A phenylalanine sits in a loop of this target, just ahead of a strand whose backbone can pair with a binder. The target is a Fur-family transcriptional regulator from Geobacteraceae, possibly a single domain of it.

Target sequence: MNEKIQFKESKLQALEAGCRKNGFAMTVQRRVIMEALAERTDHPTADQLYDTVKGRLRGISRTTVYRVLETLVGIGVAQKISNPEAKARFDADTERHHHAVCSRCQRVSDIHDPQLNSLPIPAGEIGGFTITDYSINFSGLCADCR

Starting minibinder, 85 residues: MRLRERRVARYVLRTRSGERVDAYVLYDPSQPTLKVFLHVGAGIWLEITMQPPPGRDLESGTFDAPDRDALEAMVDSVRAVLRRR

The predicted pose of the binder on its target:
Amino acid sequence: MNEKIQFKESKLQALEAGCRKNGFAMTVQRRVIMEALAERTDHPTADQLYDTVKGRLRGISRTTVYRVLETLVGIGVAQKISNPEAKARFDADTERHHHAVCSRCQRVSDIHDPQLNSLPIPAGEIGGFTITDYSINFSGLCADCR
Amino acid sequence: MRLRERRVARYVLRTRSGERVDAYVLYDPSQPTLKVFLHVGAGIWLEITMQPPPGRDLESGTFDAPDRDALEAMVDSVRAVLRRR
């Protein structure tokens, strides 16, 4: 209970700091969407998060939810979990961790593994690109799809 | 702003043992980043987030070949950790 509240409070503080640093307003829409995302552990799609927040933000459009999520990812307070075969999912936990992806229903679960977190990232540029992060994705069947 | 991530390239890398590693690159125009997915084992993918050099136009789908040795080193490191389990 206290850990969930502490996590949500820390993400709202990070949002406020990120908005200030990037010249964005700390709007009610950004706060409510960040809270809703921080309450989830099931890695919602943007549409799933919209279904949650439309009851909290009367009249909010789907496009607004998508735009806010992109802002949250862009300032580093959320991350996008990409899947070339499915819609992207979103995660408020921006600390390095890893994922299990169900090959049937595309559900994503967290894998926290300190040994996987400590892999060396090559220093410097690679063809002009800089590696900033990594994660490991494990494909399999979730409990519901076995 | 609502542009979907899209696959812009496919690579084939080789480990020190000569094993082929399939890789593909997704571009996210909303975040202007590349994500490189490297097949490191059965059902196991290493996802790498890369920042482009300033001014690089990723929309055209044109990019220089990255330094593959660094990517191969990461694949080897992941495989080594997974084998210890």
């Amino acid at each position: 209970m206290n850990e969930k509240i502490q996590f949500k409070e820390s993400k709202l503080q990070a949002l406020e700091a990120g908005c200030r640093k990037n010249g964005f307003a700390m709007t009610v829409q950004r706060r409510v969407i960040m809270e809703a995302l921080a309450e989830r552990t099931d890695h919602p799609t943007a549409d799933q998060l919209y279904d949650t927040v439309k009851g909290r933000l009367r009249g909010i459009s789907r496009t607004t939810v998508y735009r806010v999520l992109e802002t949250l990812v862009g300032i580093g307070v959320a991350q996008k979990i990409s899947n070339p075969e499915a819609k992207a999912r979103f995660d408020a936990d921006t600390e390095r961790h890893h994922h299990a992806v169900c090959s049937r229903c595309q559900r994503v679960s967290d894998i926290h593994d300190p040994q996987l977190n400590s892999l060396p990232i090559p220093a410097g540029e690679i063809g002009g690109f800089t590696i900033t992060d990594y994660s490991i994705n494990f494909s399999g069947l979730c409990a519901d799809c076995r | 702003m609502r542009l979907r991530e899209r696959r812009v390239a496919r690579y084939v890398l080789r480990t020190r043992s000569g094993e082929r590693v399939d890789a593909y690159v997704l571009y996210d125009p909303s975040q202007p980043t590349l994500k490189v997915f490297l097949h490191v084992g059965a059902g196991i993918w290493l996802e790498i987030t890369m920042q482009p050099p300033p001014g690089r136009d990723l929309e055209s789908g044109t990019f220089d070949a990255p330094d593959r040795d660094a990517l191969e080193a990461m694949v080897d490191s992941v495989r080594a950790v997974l084998r210890r389990r």

The starting binder paired its fourth strand with the target strand running from Thr130 to Ser139. Its helix lay alongside, and several of its side chains gathered around that phenylalanine, Phe129. The structures, and every verdict on whether a change helped or hurt binding, were computed rather than measured. Each round began from the best design so far, called the baseline.

## Round 1: K35Q, I44S, L46N

The predicted grip of the K35Q, I44S, L46N variant loosened greatly. On binder strand 3, Lys35 had hydrogen-bonded to the target's Ser82 and Lys80 backbone, whereas glutamine found no lasting partner. On strand 4, Ser44 still met the target's Phe138, but Asn46 only grazed Tyr134, where leucine had rested. Polar side chains probably suited this hydrophobic face poorly, though the lost hydrogen bonds may also have mattered.

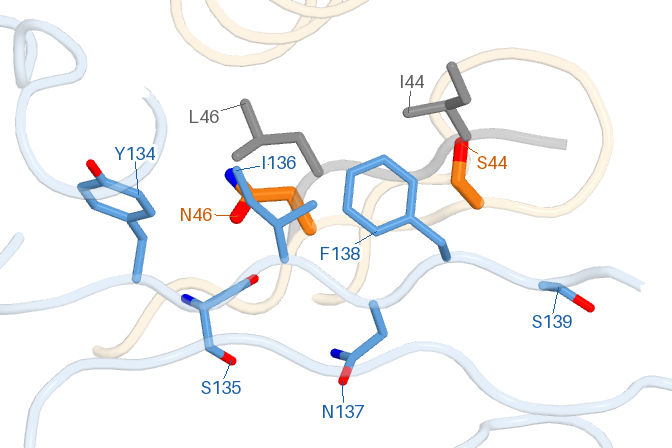
I44S and L46N beside target residues Tyr134 to Ser139, with old side chains gray, new ones orange and the target's residues blue. Only one of the repeated predictions is pictured each time, with dashes for its possible hydrogen bonds; the text goes by what most predictions agree on, which may be fewer bonds.

## Round 2: R56K

With R56K, modelled binding stayed put. The binder's loop residue Arg56 had only brushed the target's Gly127 and Phe129, and lysine made no steady contact. The swap preserved the charge and had little to lose. It was not carried forward.

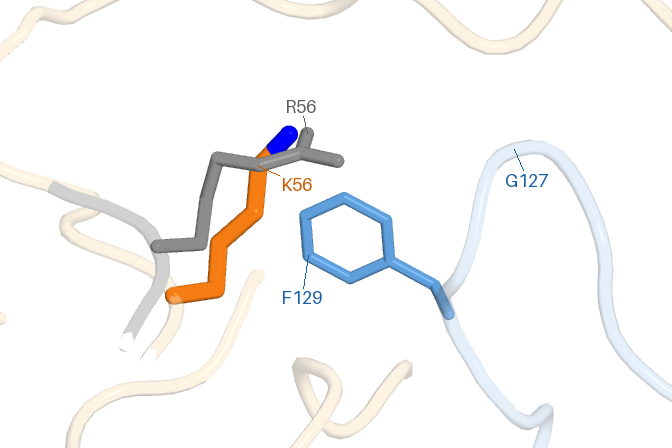
R56K near the target's Gly127 and Phe129.

## Round 3: Y24K, L34N, I48W

Predicted binding, given Y24K, L34N and I48W, dropped steeply. On binder strands 2, 3 and 4, Tyr24, Leu34 and Ile48 had lain against the target's Pro84, Phe129 and Ile131, respectively. The variant could not be placed reliably, so its contacts were unknown. Lost hydrophobic surface and crowding by tryptophan were both plausible causes.

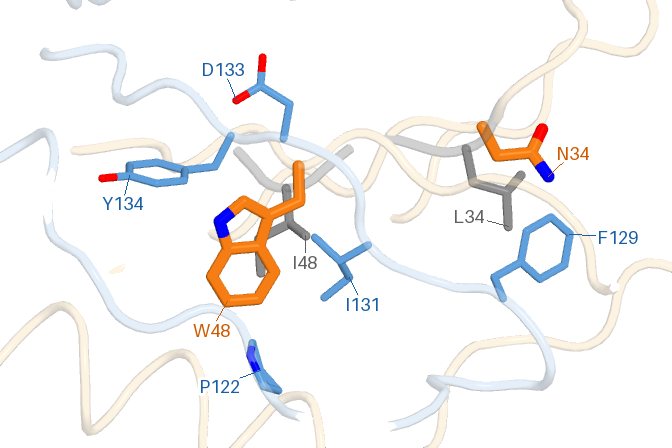
I48W and L34N with the target's Phe129, Ile131 and Tyr134.

## Round 4: P52Q, S77R

As I read the prediction, P52Q with S77R was a non-event for binding. In the binder's loop, Gln52 touched the target's Phe129 as proline had. On the helix, Arg77 reached the target's Pro120, which serine had scarcely met, while binder Met50 and Ala70 lost touch with the target's Ile126. Gains and losses may have cancelled, and the baseline stood.

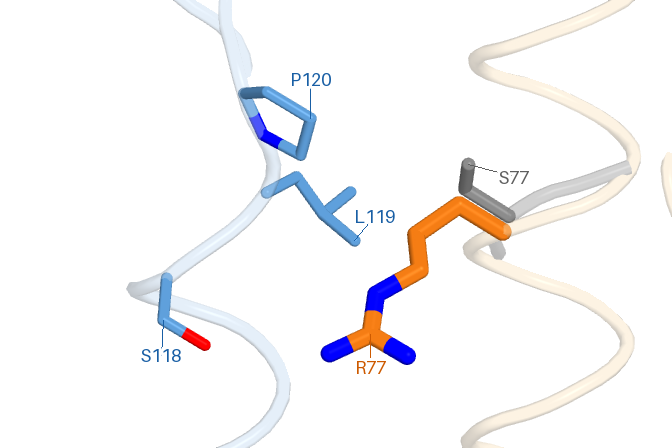
S77R near the target's Ser118, Leu119 and Pro120.

## Round 5: T49K

Once T49K was made, binding was expected to be better. On binder strand 4, Thr49 had paired through its backbone with the target's Thr132 and Asp133. Lysine preserved that pairing and added a hydrogen bond to the target's Gln79. Its reach probably explained the gain, and a positive charge beside Asp133 may have helped. This variant became the baseline.

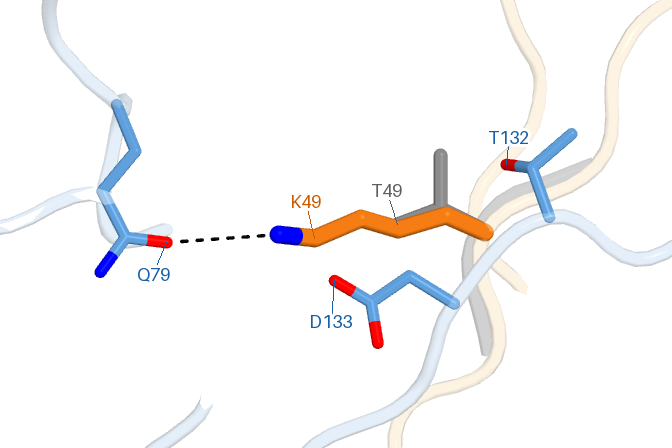
T49K with the target's Gln79, Thr132 and Asp133.

## Round 6: L34M, L46M, I48T

L34M, L46M and I48T together appeared, in the model, to impair binding severely. The methionines on binder strands 3 and 4 kept the leucines' target partners, Phe129 for position 34 and Tyr134 and Ile136 for position 46. Thr48, smaller and more polar than isoleucine, all but lost the target's Ile131. That made it the likeliest cause, although a salt bridge from binder Arg7 to target Glu85 also disappeared.

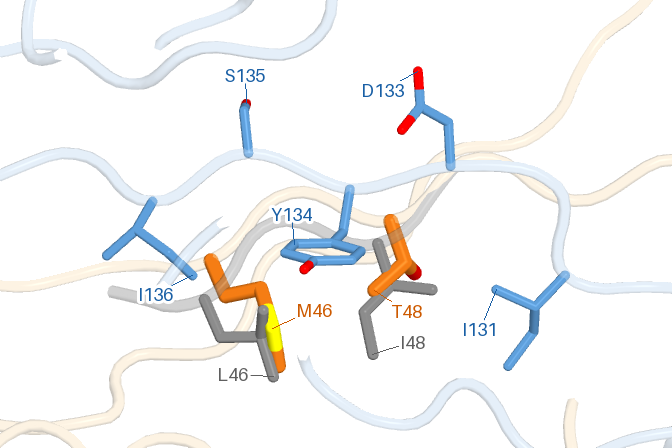
L46M and I48T facing the target's Ile131, Tyr134 and Ile136.

## Round 7: R84K

The computed grip of the R84K variant neither tightened nor loosened. Arg84, at the end of the binder's helix, had made only glancing contact with the target's Gln115, and lysine made none that lasted. The position seemed peripheral, and arginine stayed.

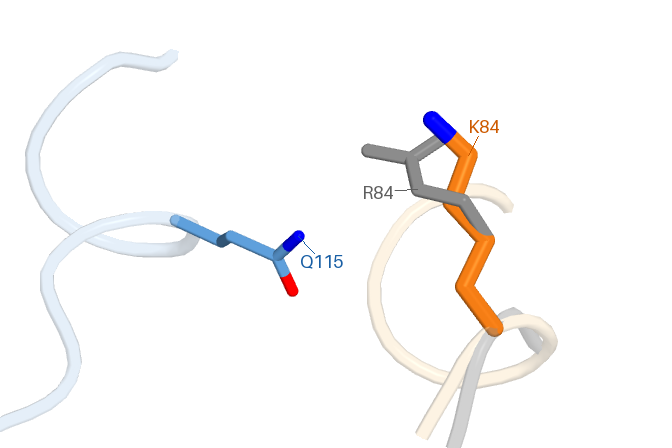
R84K near the target's Gln115.

## Round 8: E47M, K49A

With E47M and K49A, predicted binding went down. Both strand 4 positions kept their backbone pairing. However, the binder's Met47 could not replace glutamate's hydrogen bond to the target's Asn137, and Ala49 gave up the one to the target's Gln79. Side-chain hydrogen bonds therefore seemed to add something beyond the pairing, though the two losses could not be separated.

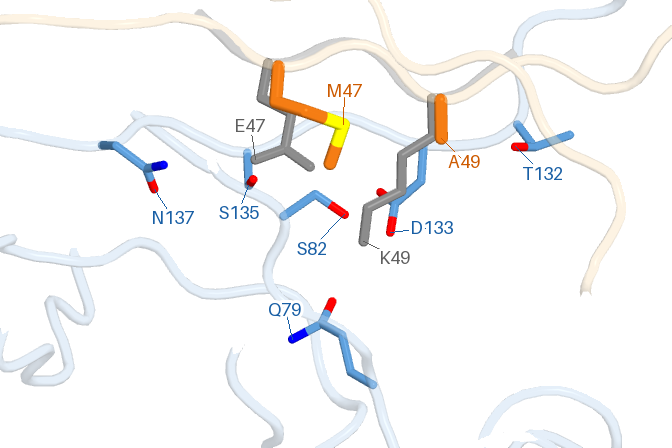
K49A and E47M with the target's Gln79, Asp133, Ser135 and Asn137.

## Round 9: D67M, R85Q

Modelled binding, given D67M and R85Q, rose. On the binder's helix, Asp67 had touched only the target's Ile126, while methionine also reached Phe129 and Ile131. At the binder's C-terminus, Gln85 traded arginine's salt bridge with the target's Asp113 for hydrogen bonds to Asp113 and Gln115. Replacing a charge beside a hydrophobic patch was an appealing explanation, but neither change was tested alone. Both entered the baseline.

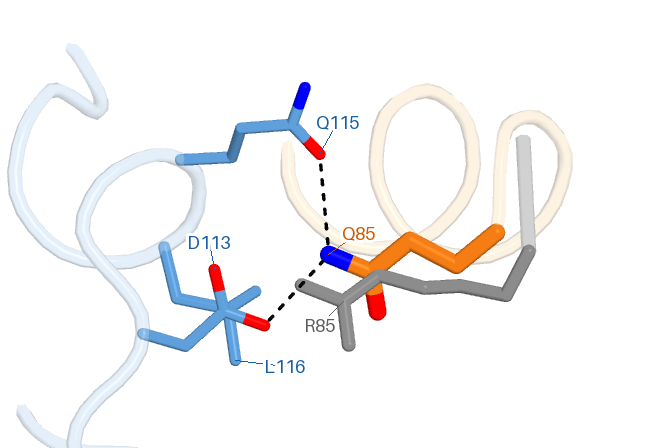
R85Q with the target's Asp113, Gln115 and Leu116.

## Round 10: L3S, D28G, E47I

By my reading of the model, L3S, D28G and E47I amounted to a loss for binding. Near the binder's N-terminus, Ser3 gave up leucine's contacts with the target's Tyr66 and Phe90. On strand 2, Gly28 removed the salt bridge to the target's Lys80. On strand 4, Ile47 touched the target's Asn137 but could not hydrogen-bond to it. Any of these could have contributed.

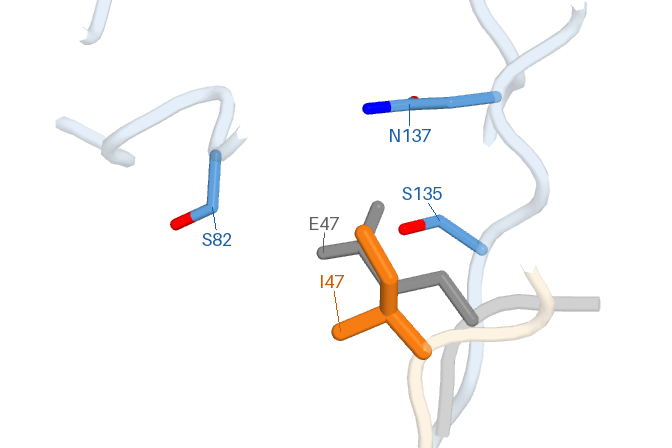
E47I with the target's Ser82, Ser135 and Asn137.

## Round 11: D28E, I44L, Q85Y

With D28E, I44L and Q85Y in place, binding was expected to be poorer. The binder's Glu28 kept the strand 2 salt bridge to the target's Lys80, but its longer side chain came close to the target's Glu70, where like charges may have repelled. Leu44 still met the target's Phe138, and the terminal Tyr85 retained hydrogen bonds to the target's Asp113 and Gln115 while leaning on both. The repulsion was suggestive but was not isolated.

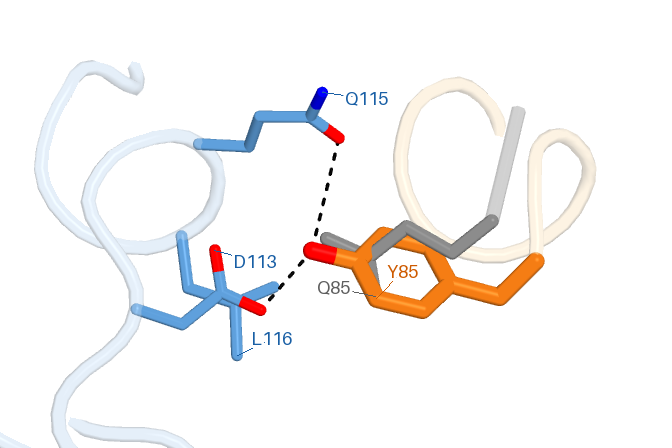
Q85Y with the target's Asp113, Gln115 and Leu116.

## Round 12: R2Q, L26Q

R2Q with L26Q appeared to impair predicted binding. Neither arginine nor glutamine at the binder's loop position 2 held a steady target contact. On strand 2, Gln26 gained a hydrogen bond to the target's Ser82, which leucine had only skimmed. These contacts did not explain the decline.

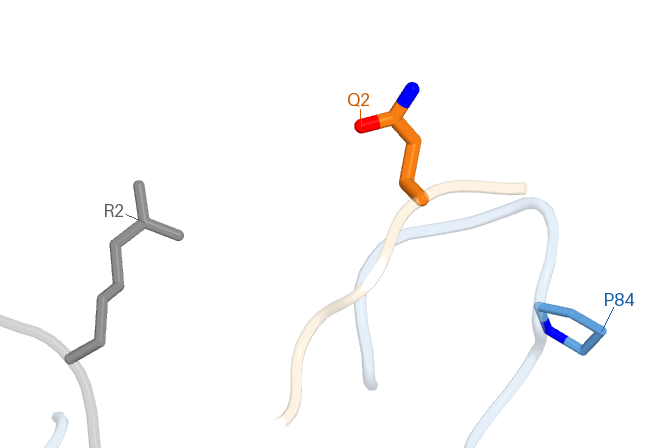
R2Q with the target's Pro84, the old binder laid onto the new pose.

## Round 13: M1Q

The modelled grip of the M1Q variant was essentially unchanged. The binder's first residue had rested on the target's Tyr66, and glutamine let go of it. A contact from a chain end, probably a mobile one, seemed worth little. The baseline kept methionine.

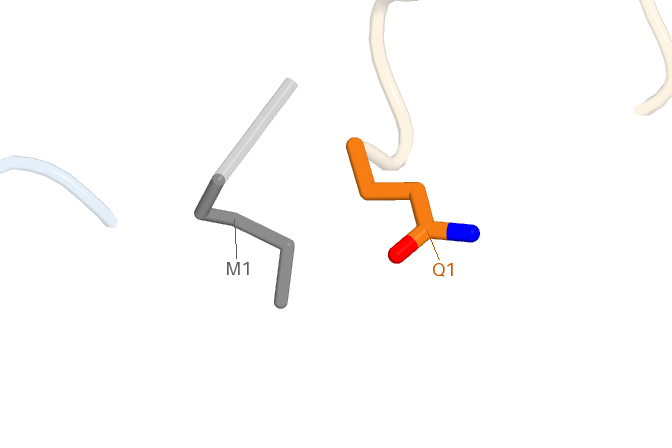
M1Q, with the old binder laid onto the new pose and no target residue close enough to draw.

## Round 14: M50L, Q51R, M74Q

With M50L, Q51R and M74Q, computed binding went up. On binder strand 4, Leu50 kept methionine's contacts with the target's Phe129 and Ile131. Arg51 preserved the backbone pairing with the target's Thr130 and also lay along Thr130 and Thr132.

On the helix, Met74 had touched the target's Pro122, Ile131 and Tyr134. Glutamine instead met Leu119 and hydrogen-bonded to the Pro120 backbone, which plausibly gave its amide a good home in hydrophobic surroundings. The credit could not be divided, and all three joined the baseline.

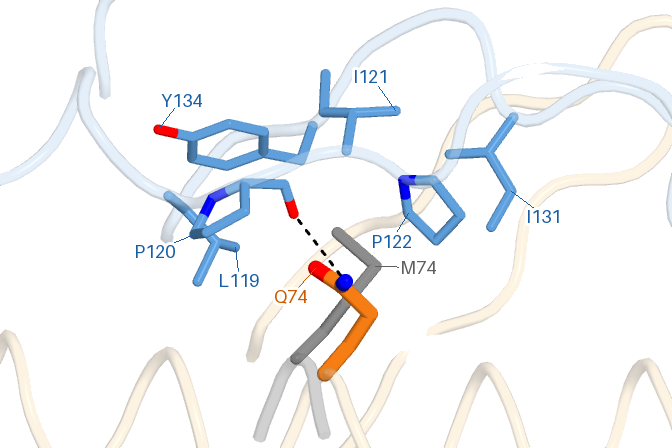
M74Q among the target's Leu119, Pro120, Pro122, Ile131 and Tyr134.

## Round 15: L34A, I44R, V81P

Predicted binding, given L34A, I44R and V81P, dropped. On binder strand 3, Ala34 fell short of the target's Phe129, which leucine had reached. Arg44 on strand 4 and Pro81 in the helix kept their target partners, Phe138 and Leu116. The lost contact may have mattered, as may proline's tendency to disrupt a helix.

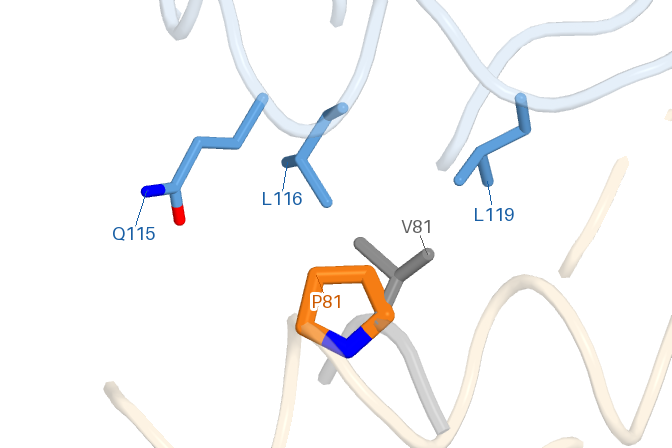
V81P with the target's Gln115, Leu116 and Leu119.

## Round 16: K49Q

As I saw the prediction, K49Q was a loss for binding. The binder's Gln49 maintained the strand pairing and added a hydrogen bond to the target's Thr132, but lost the one to Gln79. Threonine and alanine had also lacked that bond. Lysine's reach, its charge, or both therefore seemed to be what this position rewarded.

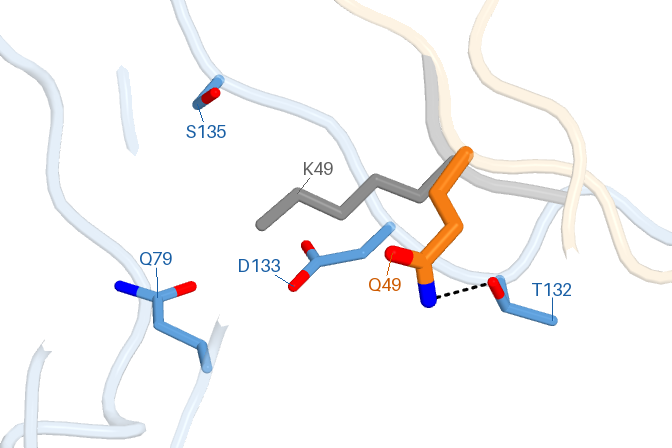
K49Q with the target's Gln79, Thr132 and Asp133.

## Round 17: Y24F, Q74N

Once Y24F and Q74N were made, binding was expected to be much poorer. On binder strand 2, Phe24 still lay against the target's Pro84. On the helix, Asn74, one methylene shorter than glutamine, lost both the target's Leu119 and the hydrogen bond to the Pro120 backbone. An amide stranded beside hydrophobic residues would be costly, and methionine had posed no such problem. A role for the missing tyrosine hydroxyl could not be excluded.

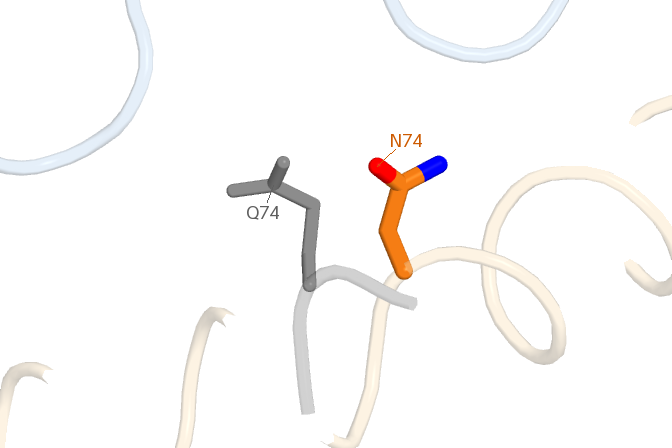
Q74N, with the old binder laid onto the new pose and no target residue near enough to show.

## Round 18: L82F

L82F appeared to impair modelled binding. Near the end of the binder's helix, Leu82 had rested on the target's Phe138, and phenylalanine reached Leu116 and Ile136 as well. Meanwhile, binder Val81 lost the target's Leu116, and binder Glu47 lost its hydrogen bond to Asn137. The ring may have displaced its neighbours, outweighing its extra contacts.

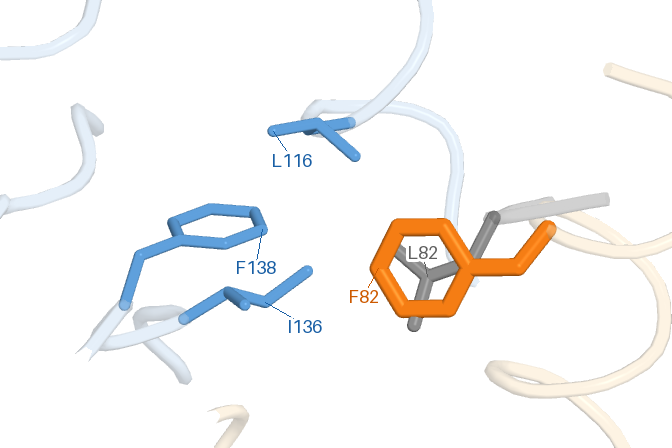
L82F with the target's Leu116, Ile136 and Phe138.

## Round 19: L46V, L50D, V81T

The predicted grip of the L46V, L50D, V81T variant loosened sharply. On binder strand 4, Val46 lost the target's Leu119 and hardly reached Tyr134. Asp50 hydrogen-bonded to the target's Thr130 backbone but abandoned Ile131 and placed a charge against Phe129. On the helix, Thr81 met the target's Leu119 instead of Leu116. A weakened hydrophobic face was the likely cause, and the baseline stood.

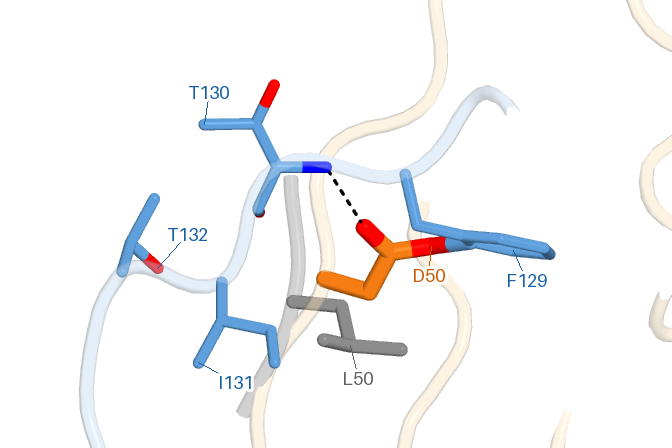
L50D beside target residues Phe129 to Thr132.

## What the target wanted

The best design came from round 14 and carried T49K, M50L, Q51R, D67M, M74Q and R85Q. It was predicted to bind far better than the start, with a confidently modelled interface.

Final sequence: MRLRERRVARYVLRTRSGERVDAYVLYDPSQPTLKVFLHVGAGIWLEIKLRPPPGRDLESGTFDAPMRDALEAQVDSVRAVLRRQ

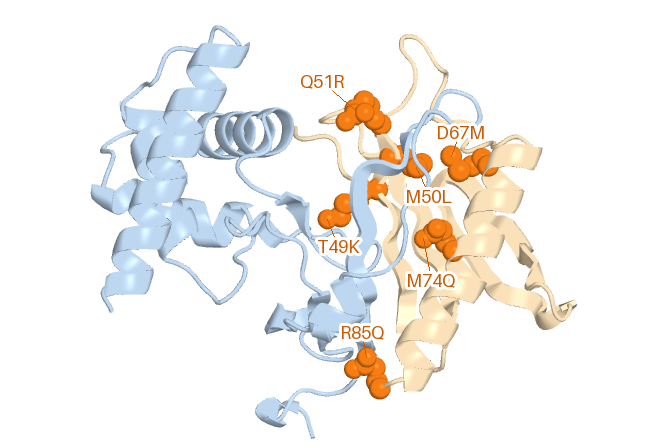
The final complex, with the target pale blue, the binder pale orange and the side chains that differ from the start as orange spheres.

The predictions favored a binder strand paired with the target from Thr130 to Ser139, with one hydrophobic face. There the binder's Ile44 met Phe138, Leu46 met Leu119 and Tyr134, Ile48 met Ile131, and Leu50 met Phe129 and Ile131. Binder Leu34 and Met67 helped enclose the target's Phe129. Every variant that altered position 34, 46 or 48 fared worse, although always alongside other changes.

On the strand's other face, the predictions favored long polar side chains: Glu47 toward the target's Asn137, Arg51 along Thr130 and Thr132, and, best supported, Lys49 toward Gln79. Elsewhere they favored designs with Gln74 reaching the target's Pro120 backbone, leucine rather than phenylalanine at binder position 82, and Asp28 and Lys35 engaging the target's Lys80 and Ser82.

They argued against shortened or charged side chains on the hydrophobic face, oversized rings, amides unable to reach a partner, and an acid extended toward the target's Glu70. The substitutions tried at binder positions 1, 52, 56, 77 and 84 made little predicted difference.